# Mutations in a minibinder against a thioredoxin domain-containing protein

The target was a thioredoxin domain-containing protein from Bacilli, possibly a single domain of the full protein.

Target sequence: MEPFKELPNMNEIEAFVLNHKLAFLFISKPNCSVCHSLLPQIKTVMKQYPQIKTGQVNTDHVPEIAGRYNIFTVPVLILFYQGKEYLREARFVPIAPFNEKIKRIVDGVNN

Starting binder sequence: NKLYSDSELFKLLGKYAYKQGMPNIDLDSLENYDKMIDYFKRKIKEVGDKDKKKLNLFKQFLEFFKKEKEELKKFKAQ

In silico complex, binder last:
Amino acid sequence: MEPFKELPNMNEIEAFVLNHKLAFLFISKPNCSVCHSLLPQIKTVMKQYPQIKTGQVNTDHVPEIAGRYNIFTVPVLILFYQGKEYLREARFVPIAPFNEKIKRIVDGVNN
Amino acid sequence: NKLYSDSELFKLLGKYAYKQGMPNIDLDSLENYDKMIDYFKRKIKEVGDKDKKKLNLFKQFLEFFKKEKEELKKFKAQ
Repeated sequence: MEPFKELPNMNEIEAFVLNHKLAFLFISKPNCSVCHSLLPQIKTVMKQYPQIKTGQVNTDHVPEIAGRYNIFTVPVLILFYQGKEYLREARFVPIAPFNEKIKRIVDGVNN
Repeated sequence: NKLYSDSELFKLLGKYAYKQGMPNIDLDSLENYDKMIDYFKRKIKEVGDKDKKKLNLFKQFLEFFKKEKEELKKFKAQ
């Protein structure tokens, strides 16, 4: 699966979350300057963790995701482990603390 | 009164907006932050002392939008 492949509907999002041990969603929309600034930085961080499968969701294409995952605004980052939400960040995300949180979860899974 | 983290507030705002049927709000706009600030100022006044839990939550939503507005200003100034 290509990193950060767009997931075009809720069925594919649910399958993605359930079918990967570690699944990461970057949830955004095209008219979002904070999203555009953040995504490249998140891509760099997530390259360090190839065991985490990554996807992205455009909320203009999948508006029902807001109700499903309690999303008020974008960007939203969600890490799932075995289909359960383990980490959520939103809006203005400091990269170093984010990387530390991801690393702790990955290390706990690998022990 | 419980003090919520930013992550908890984002999730609670999502639940609140869904229940209220609020339209999608573009938060790349400083004007829309001001609309949300004014909205929660009204909600705080309407609730008053009638419901301490709602009052606490709405005050935290209000301060959240004030803080996020300043973060957007910093972001735009870069």

The site on the target comprised loop residues Asn70 to Val74, Arg91 and Phe92, a strand including Glu85 and Arg88, and helical residues such as Ser33, Val34, Ser37 and Gly67. The binder had 78 residues and three helices. All structures and binding outcomes are predictions from modeled interfaces, not measurements. Each round mutated the parent, the best design up to that point, and was compared with it.

## Round 1

Phe10Trp and Leu13Ala, both in helix 1, were predicted to stabilize the complex. Trp10 kept the phenylalanine's packing against target Thr73, Ala90 and Arg91 and also reached Phe72, which Ala13 still touched. The larger ring may have covered this surface better, with the smaller neighbor making room. Both mutations were carried forward.

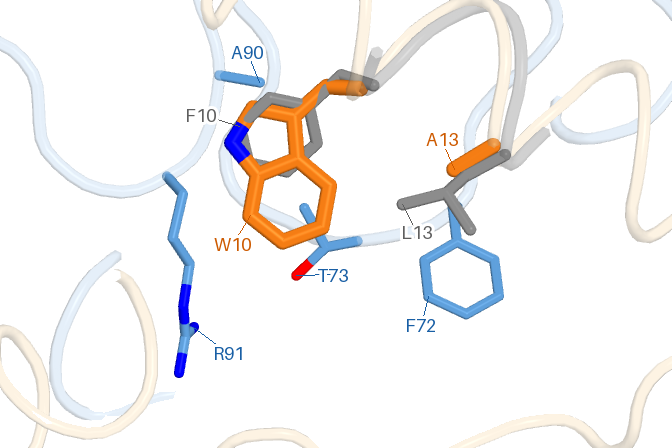
Phe10Trp and Leu13Ala beside target Phe72, Thr73, Ala90 and Arg91, with old side chains gray, new ones orange and target residues blue. Only one of the repeated predictions is pictured each time, with dashes for its possible hydrogen bonds; the text counts only contacts that most of the models share.

## Round 2

For Leu27Tyr in the loop and Met36Ile in helix 2, the predicted effect was strongly negative. Tyr27 added contacts with target Val74 and Arg91 and a hydrogen bond to the Phe72 backbone, but Ile36 lost the methionine's packing on Phe72. The shorter, branched side chain may have fallen short of that ring. The parent was retained.

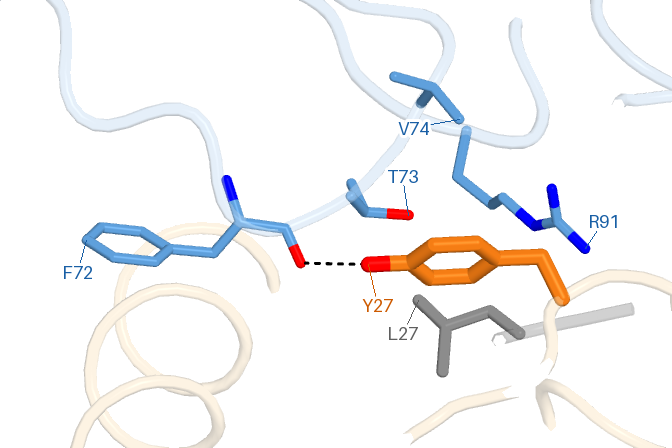
Leu27Tyr with target Phe72, Thr73, Val74 and Arg91.

## Round 3

Leu27Lys with Leu72Ala, in helix 3, was predicted to destabilize the complex greatly. Leu27 had packed against target Phe72 and Thr73 and hydrogen-bonded through its backbone to Arg91, whereas Lys27 held no stable contact. A positive charge probably suited this spot near an arginine poorly, although Ala72, still touching target Phe92, may have contributed. Neither mutation was kept.

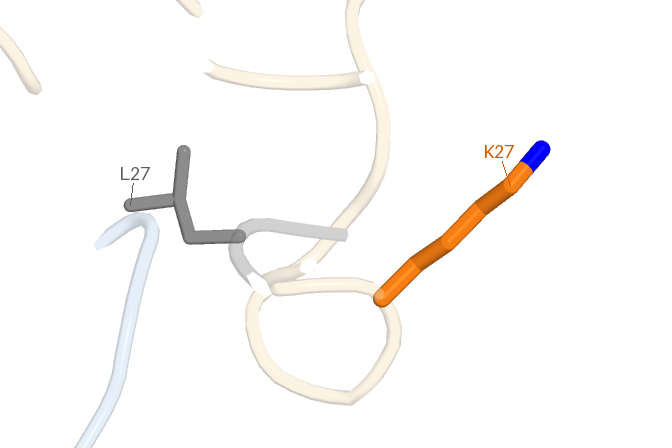
Leu27Lys, with the old binder laid onto the new pose and no target residue near enough to draw.

## Round 4

Predicted affinity decreased sharply with Gly14Ala and Lys15Ile in helix 1. Gly14 had only grazed target Asn70, Ile71 and Phe72, and Ala14 packed against them, while Ile15 kept the lysine's contact with Asn70. Binder Leu27 lost its packing on target Thr73, so the added methyl may have wedged the partners apart. The parent stood.

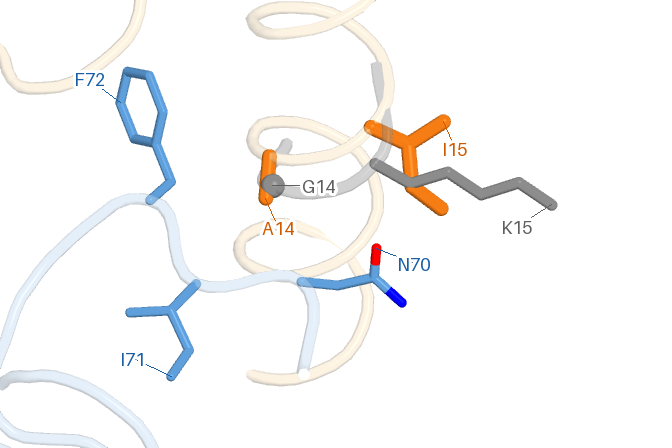
Gly14Ala and Lys15Ile with target Asn70, Ile71 and Phe72.

## Round 5

Phe65Tyr and Phe75Tyr, in helix 3, were computed to be highly unfavorable and were discarded. In the parent, Phe65 lay against target Phe72, and Phe75 against Ser33, Val34, Ser37 and Phe92. The variant could not be placed reliably, so any penalty for burying the new hydroxyls remained conjecture.

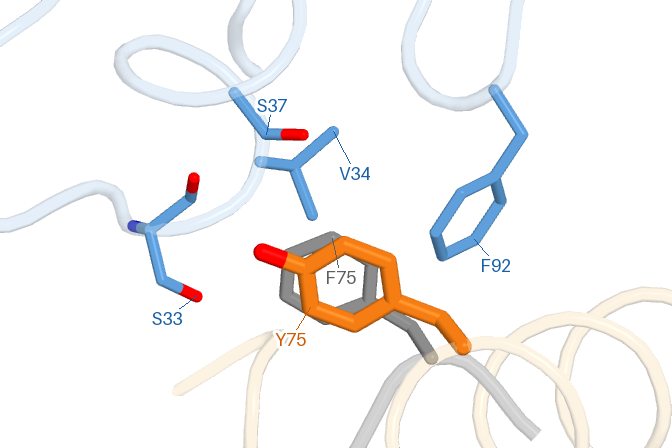
Phe75Tyr with target Ser33, Val34, Ser37 and Phe92.

## Round 6

Pairing Lys15Met with Phe75Tyr had a large negative predicted effect. Met15 still touched target Asn70. Tyr75 kept most of the phenylalanine's packing and formed hydrogen bonds to target Ser37 and the Ser33 backbone. These contacts did not explain the decline, though the bonds may not have repaid the hydroxyl's removal from water. The parent was unchanged.

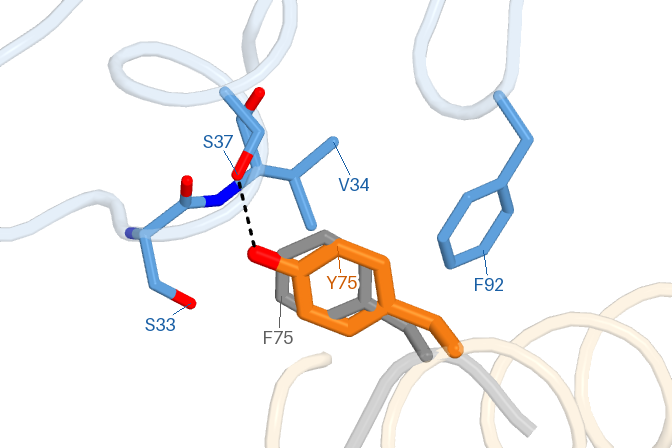
Phe75Tyr beside target Ser33, Val34, Ser37 and Phe92.

## Round 7

Lys11Gln in helix 1 and Asp28Tyr in the loop were predicted to destabilize the complex severely. They removed the charges that had formed salt bridges with target Glu85 and Arg91, respectively. That loss was a plausible cause, but the variant's position on the target was too uncertain to interpret. It was set aside.

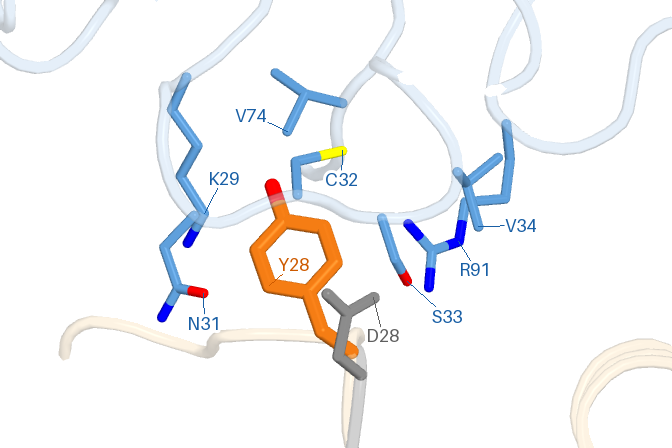
Asp28Tyr, laid onto the earlier design's pose, near target Cys32, Ser33 and Arg91.

## Round 8

With Asn24Val in the loop and Phe64Leu in helix 3, predicted affinity increased substantially. Neither original residue had a persistent target contact, nor did Leu64, but Val24 packed against target Thr73. Binder Ile25 gained a backbone hydrogen bond to Thr73 and Asp28 reached target Cys32, although Leu27 left Phe72. Valine, which favors an extended backbone, may have helped seat the loop, and an indirect effect of Leu64 was also possible. This variant became the parent.

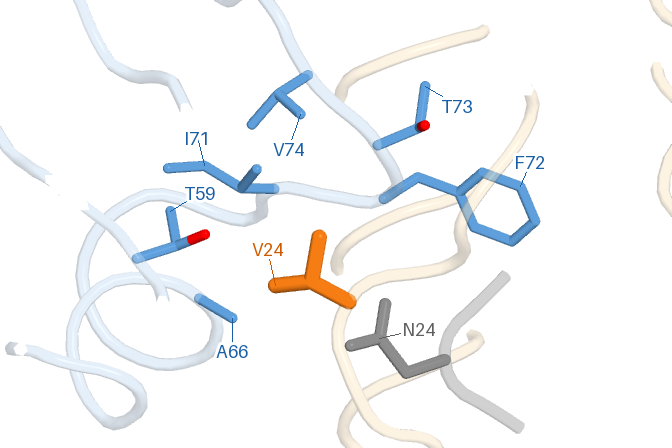
Asn24Val near target Ile71, Phe72, Thr73 and Val74, with the old binder laid onto the new pose.

## Round 9

Leu27Met and Met36Phe were computed to be roughly neutral. Met27 preserved the leucine's contacts and added packing on target Phe72, which Phe36 touched as the methionine had. Binder Tyr33 lost its hydrogen bond to target Arg91. This nonpolar pair appeared to be tolerated, but the parent was kept.

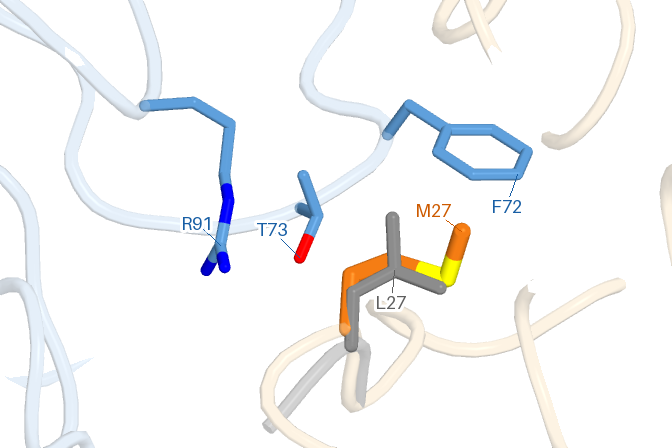
Leu27Met with target Phe72, Thr73 and Arg91.

## Round 10

The predicted effect of Phe65Leu and Leu72Gln, both in helix 3, was positive. Leu65 only brushed target Phe72, on which the phenylalanine had packed. Binder Gln72 retained the leucine's contact with target Phe92 and hydrogen-bonded to Arg91, while binder Tyr33 lost its bond to that arginine. Glutamine may have suited a position between an aromatic ring and a charged group. Both mutations entered the parent.

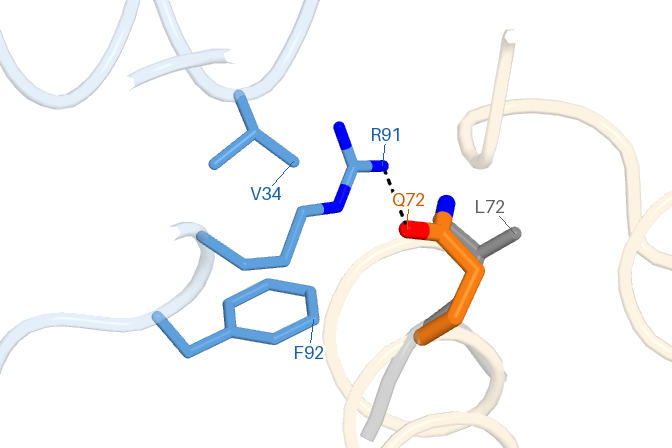
Leu72Gln with target Val34, Arg91 and Phe92.

## Round 11

Lys11Phe and the loop mutation Asp26His were computed to be strongly unfavorable. Phe11 still touched target Asn70 but lost the salt bridge to Glu85 and the packing on Arg88. His26 merely skimmed target Lys29, where the aspartate had held no lasting contact. As in round 7, the lysine's charge seemed useful despite the like charge of nearby Arg88. The parent remained.

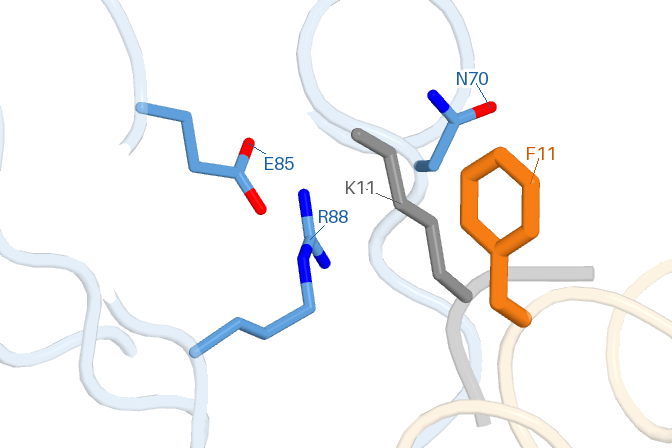
Lys11Phe with target Asn70, Glu85 and Arg88.

## Round 12

Tyr18Trp in helix 1 and Glu68Asp in helix 3 left predicted affinity essentially unchanged. Trp18 extended the contact with target Gly67 to Glu64 and Ala66. Asp68 packed on target Arg91 and Phe92, which the glutamate had scarcely reached, and formed a salt bridge with Arg91. Binder Leu27 and Asp28 lost their bonds to that arginine, perhaps canceling the gain. Neither mutation was adopted.

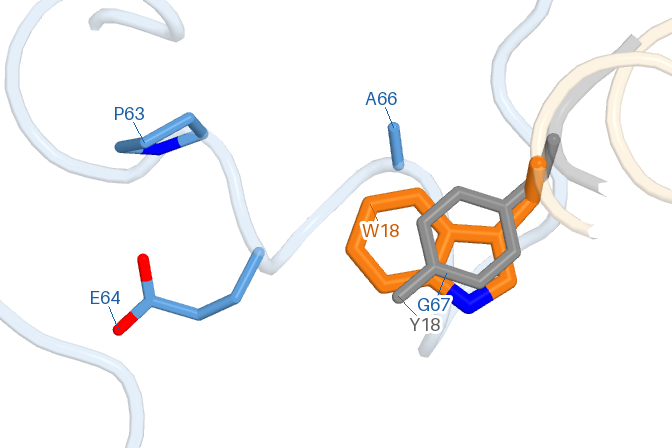
Tyr18Trp with target Pro63, Glu64, Ala66 and Gly67.

## Round 13

Ser7Asn in helix 1, together with Phe75Leu, was predicted to destabilize the complex. Asn7 kept the hydrogen bond to the target Arg88 backbone and added bonds to Glu89 and the Ala90 backbone. Leu75, however, touched only target Phe92, losing Ser33, Val34 and Ser37. Leucine was probably too small to span this patch, and the parent was retained.

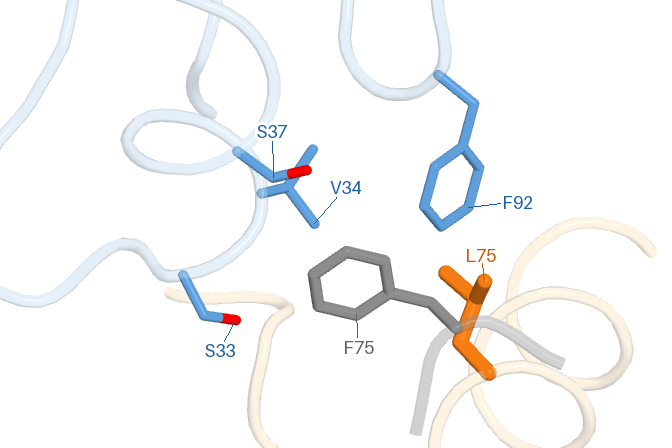
Phe75Leu with target Ser33, Val34, Ser37 and Phe92.

## Round 14

Predicted affinity decreased with Leu27Phe and Met36Leu. Phe27 kept the leucine's contacts and added target Phe72, which Leu36 also touched, as the methionine had. The contacts offered no explanation, though this and round 2 hinted that a ring fitted position 27 poorly. The variant was dropped.

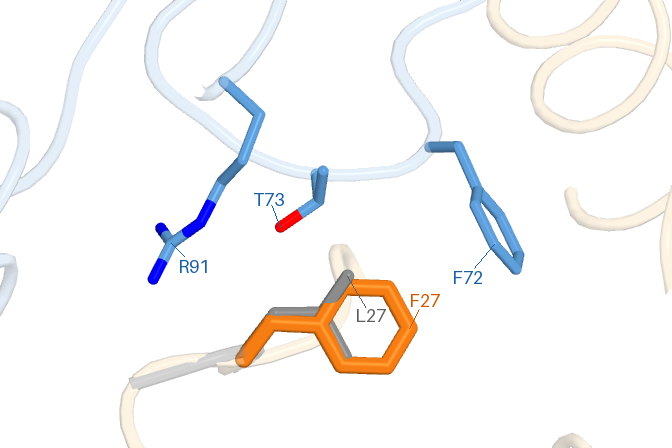
Leu27Phe with target Phe72, Thr73 and Arg91.

## Round 15

Trp10Gly and the reversion Leu65Phe had a strongly negative predicted effect. Phe65 regained packing on target Phe72, but Gly10 lost the tryptophan's contacts with Phe72, Thr73, Ala90 and Arg91 and only grazed Asn70. Binder Ile25 also lost its hydrogen bond to Thr73. Glycine probably left a cavity and may have loosened helix 1. The parent stood.

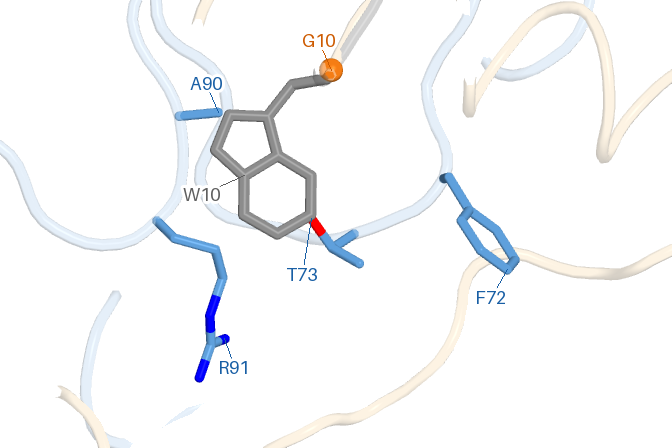
Trp10Gly with target Phe72, Thr73, Ala90 and Arg91.

## Round 16

For Tyr18Phe with Tyr33Ile, in helix 2, the predicted effect was negligible. Phe18 still packed on target Gly67, suggesting that the hydroxyl was dispensable. Tyr33 had been marginally in contact with target Arg91 and Phe92, and Ile33 made no regular contact. Binder Glu68 gained a salt bridge to Arg91, while Asp28 lost a hydrogen bond to target Ser33. The parent was kept.

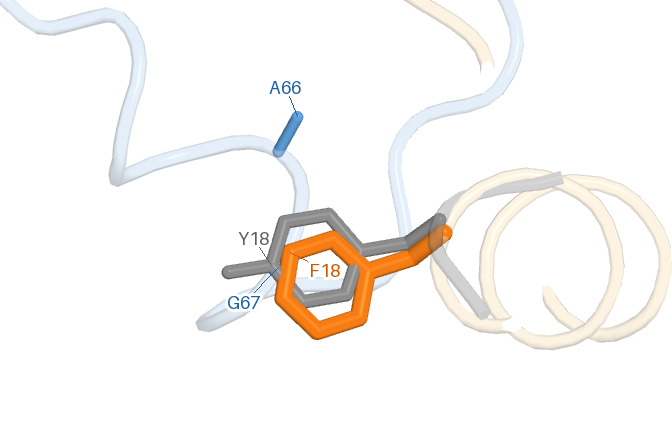
Tyr18Phe with target Ala66 and Gly67.

## Final design and target preferences

The best design came from round 10 and carried Phe10Trp, Leu13Ala, Asn24Val, Phe64Leu, Phe65Leu and Leu72Gln. Its interface was modeled with confidence, and its predicted affinity was far higher than that of the starting design.

Final binder sequence: NKLYSDSELWKLAGKYAYKQGMPVIDLDSLENYDKMIDYFKRKIKEVGDKDKKKLNLFKQFLELLKKEKEEQKKFKAQ

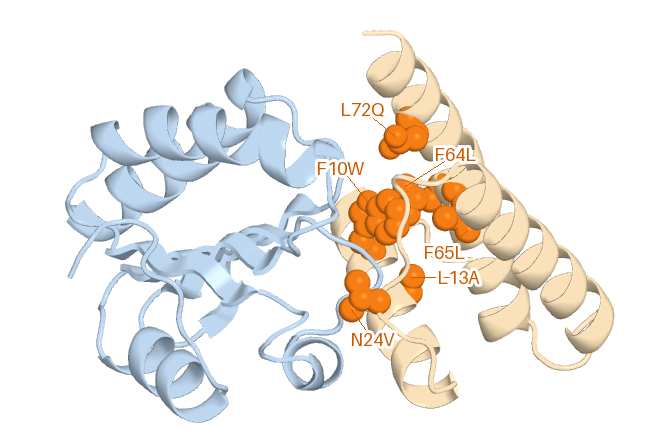
The final complex, with the target pale blue, the binder pale orange and side chains that differ from the start as orange spheres.

Because mutations came in pairs, preferences at single positions were inferred. The predictions favored nonpolar cover over target Phe72 and Thr73: a large ring at binder position 10 with a small neighbor at 13, valine at 24, and leucine or methionine at 27, with Ile25 and Leu27 supplying backbone hydrogen bonds. At target Phe92 and the adjoining helix, they favored binder Phe75, with Gln72 also reaching Arg91. Binder Lys11 and Asp28 provided charges complementary to target Glu85 and Arg91, and position 18 tolerated each aromatic residue tried.

The predictions disfavored variants that removed those charges, stripped the ring from position 10, replaced Gly14 or Lys15, put lysine or a ring at 27, or put tyrosine or leucine at 75. Extra contacts alone often brought no predicted benefit.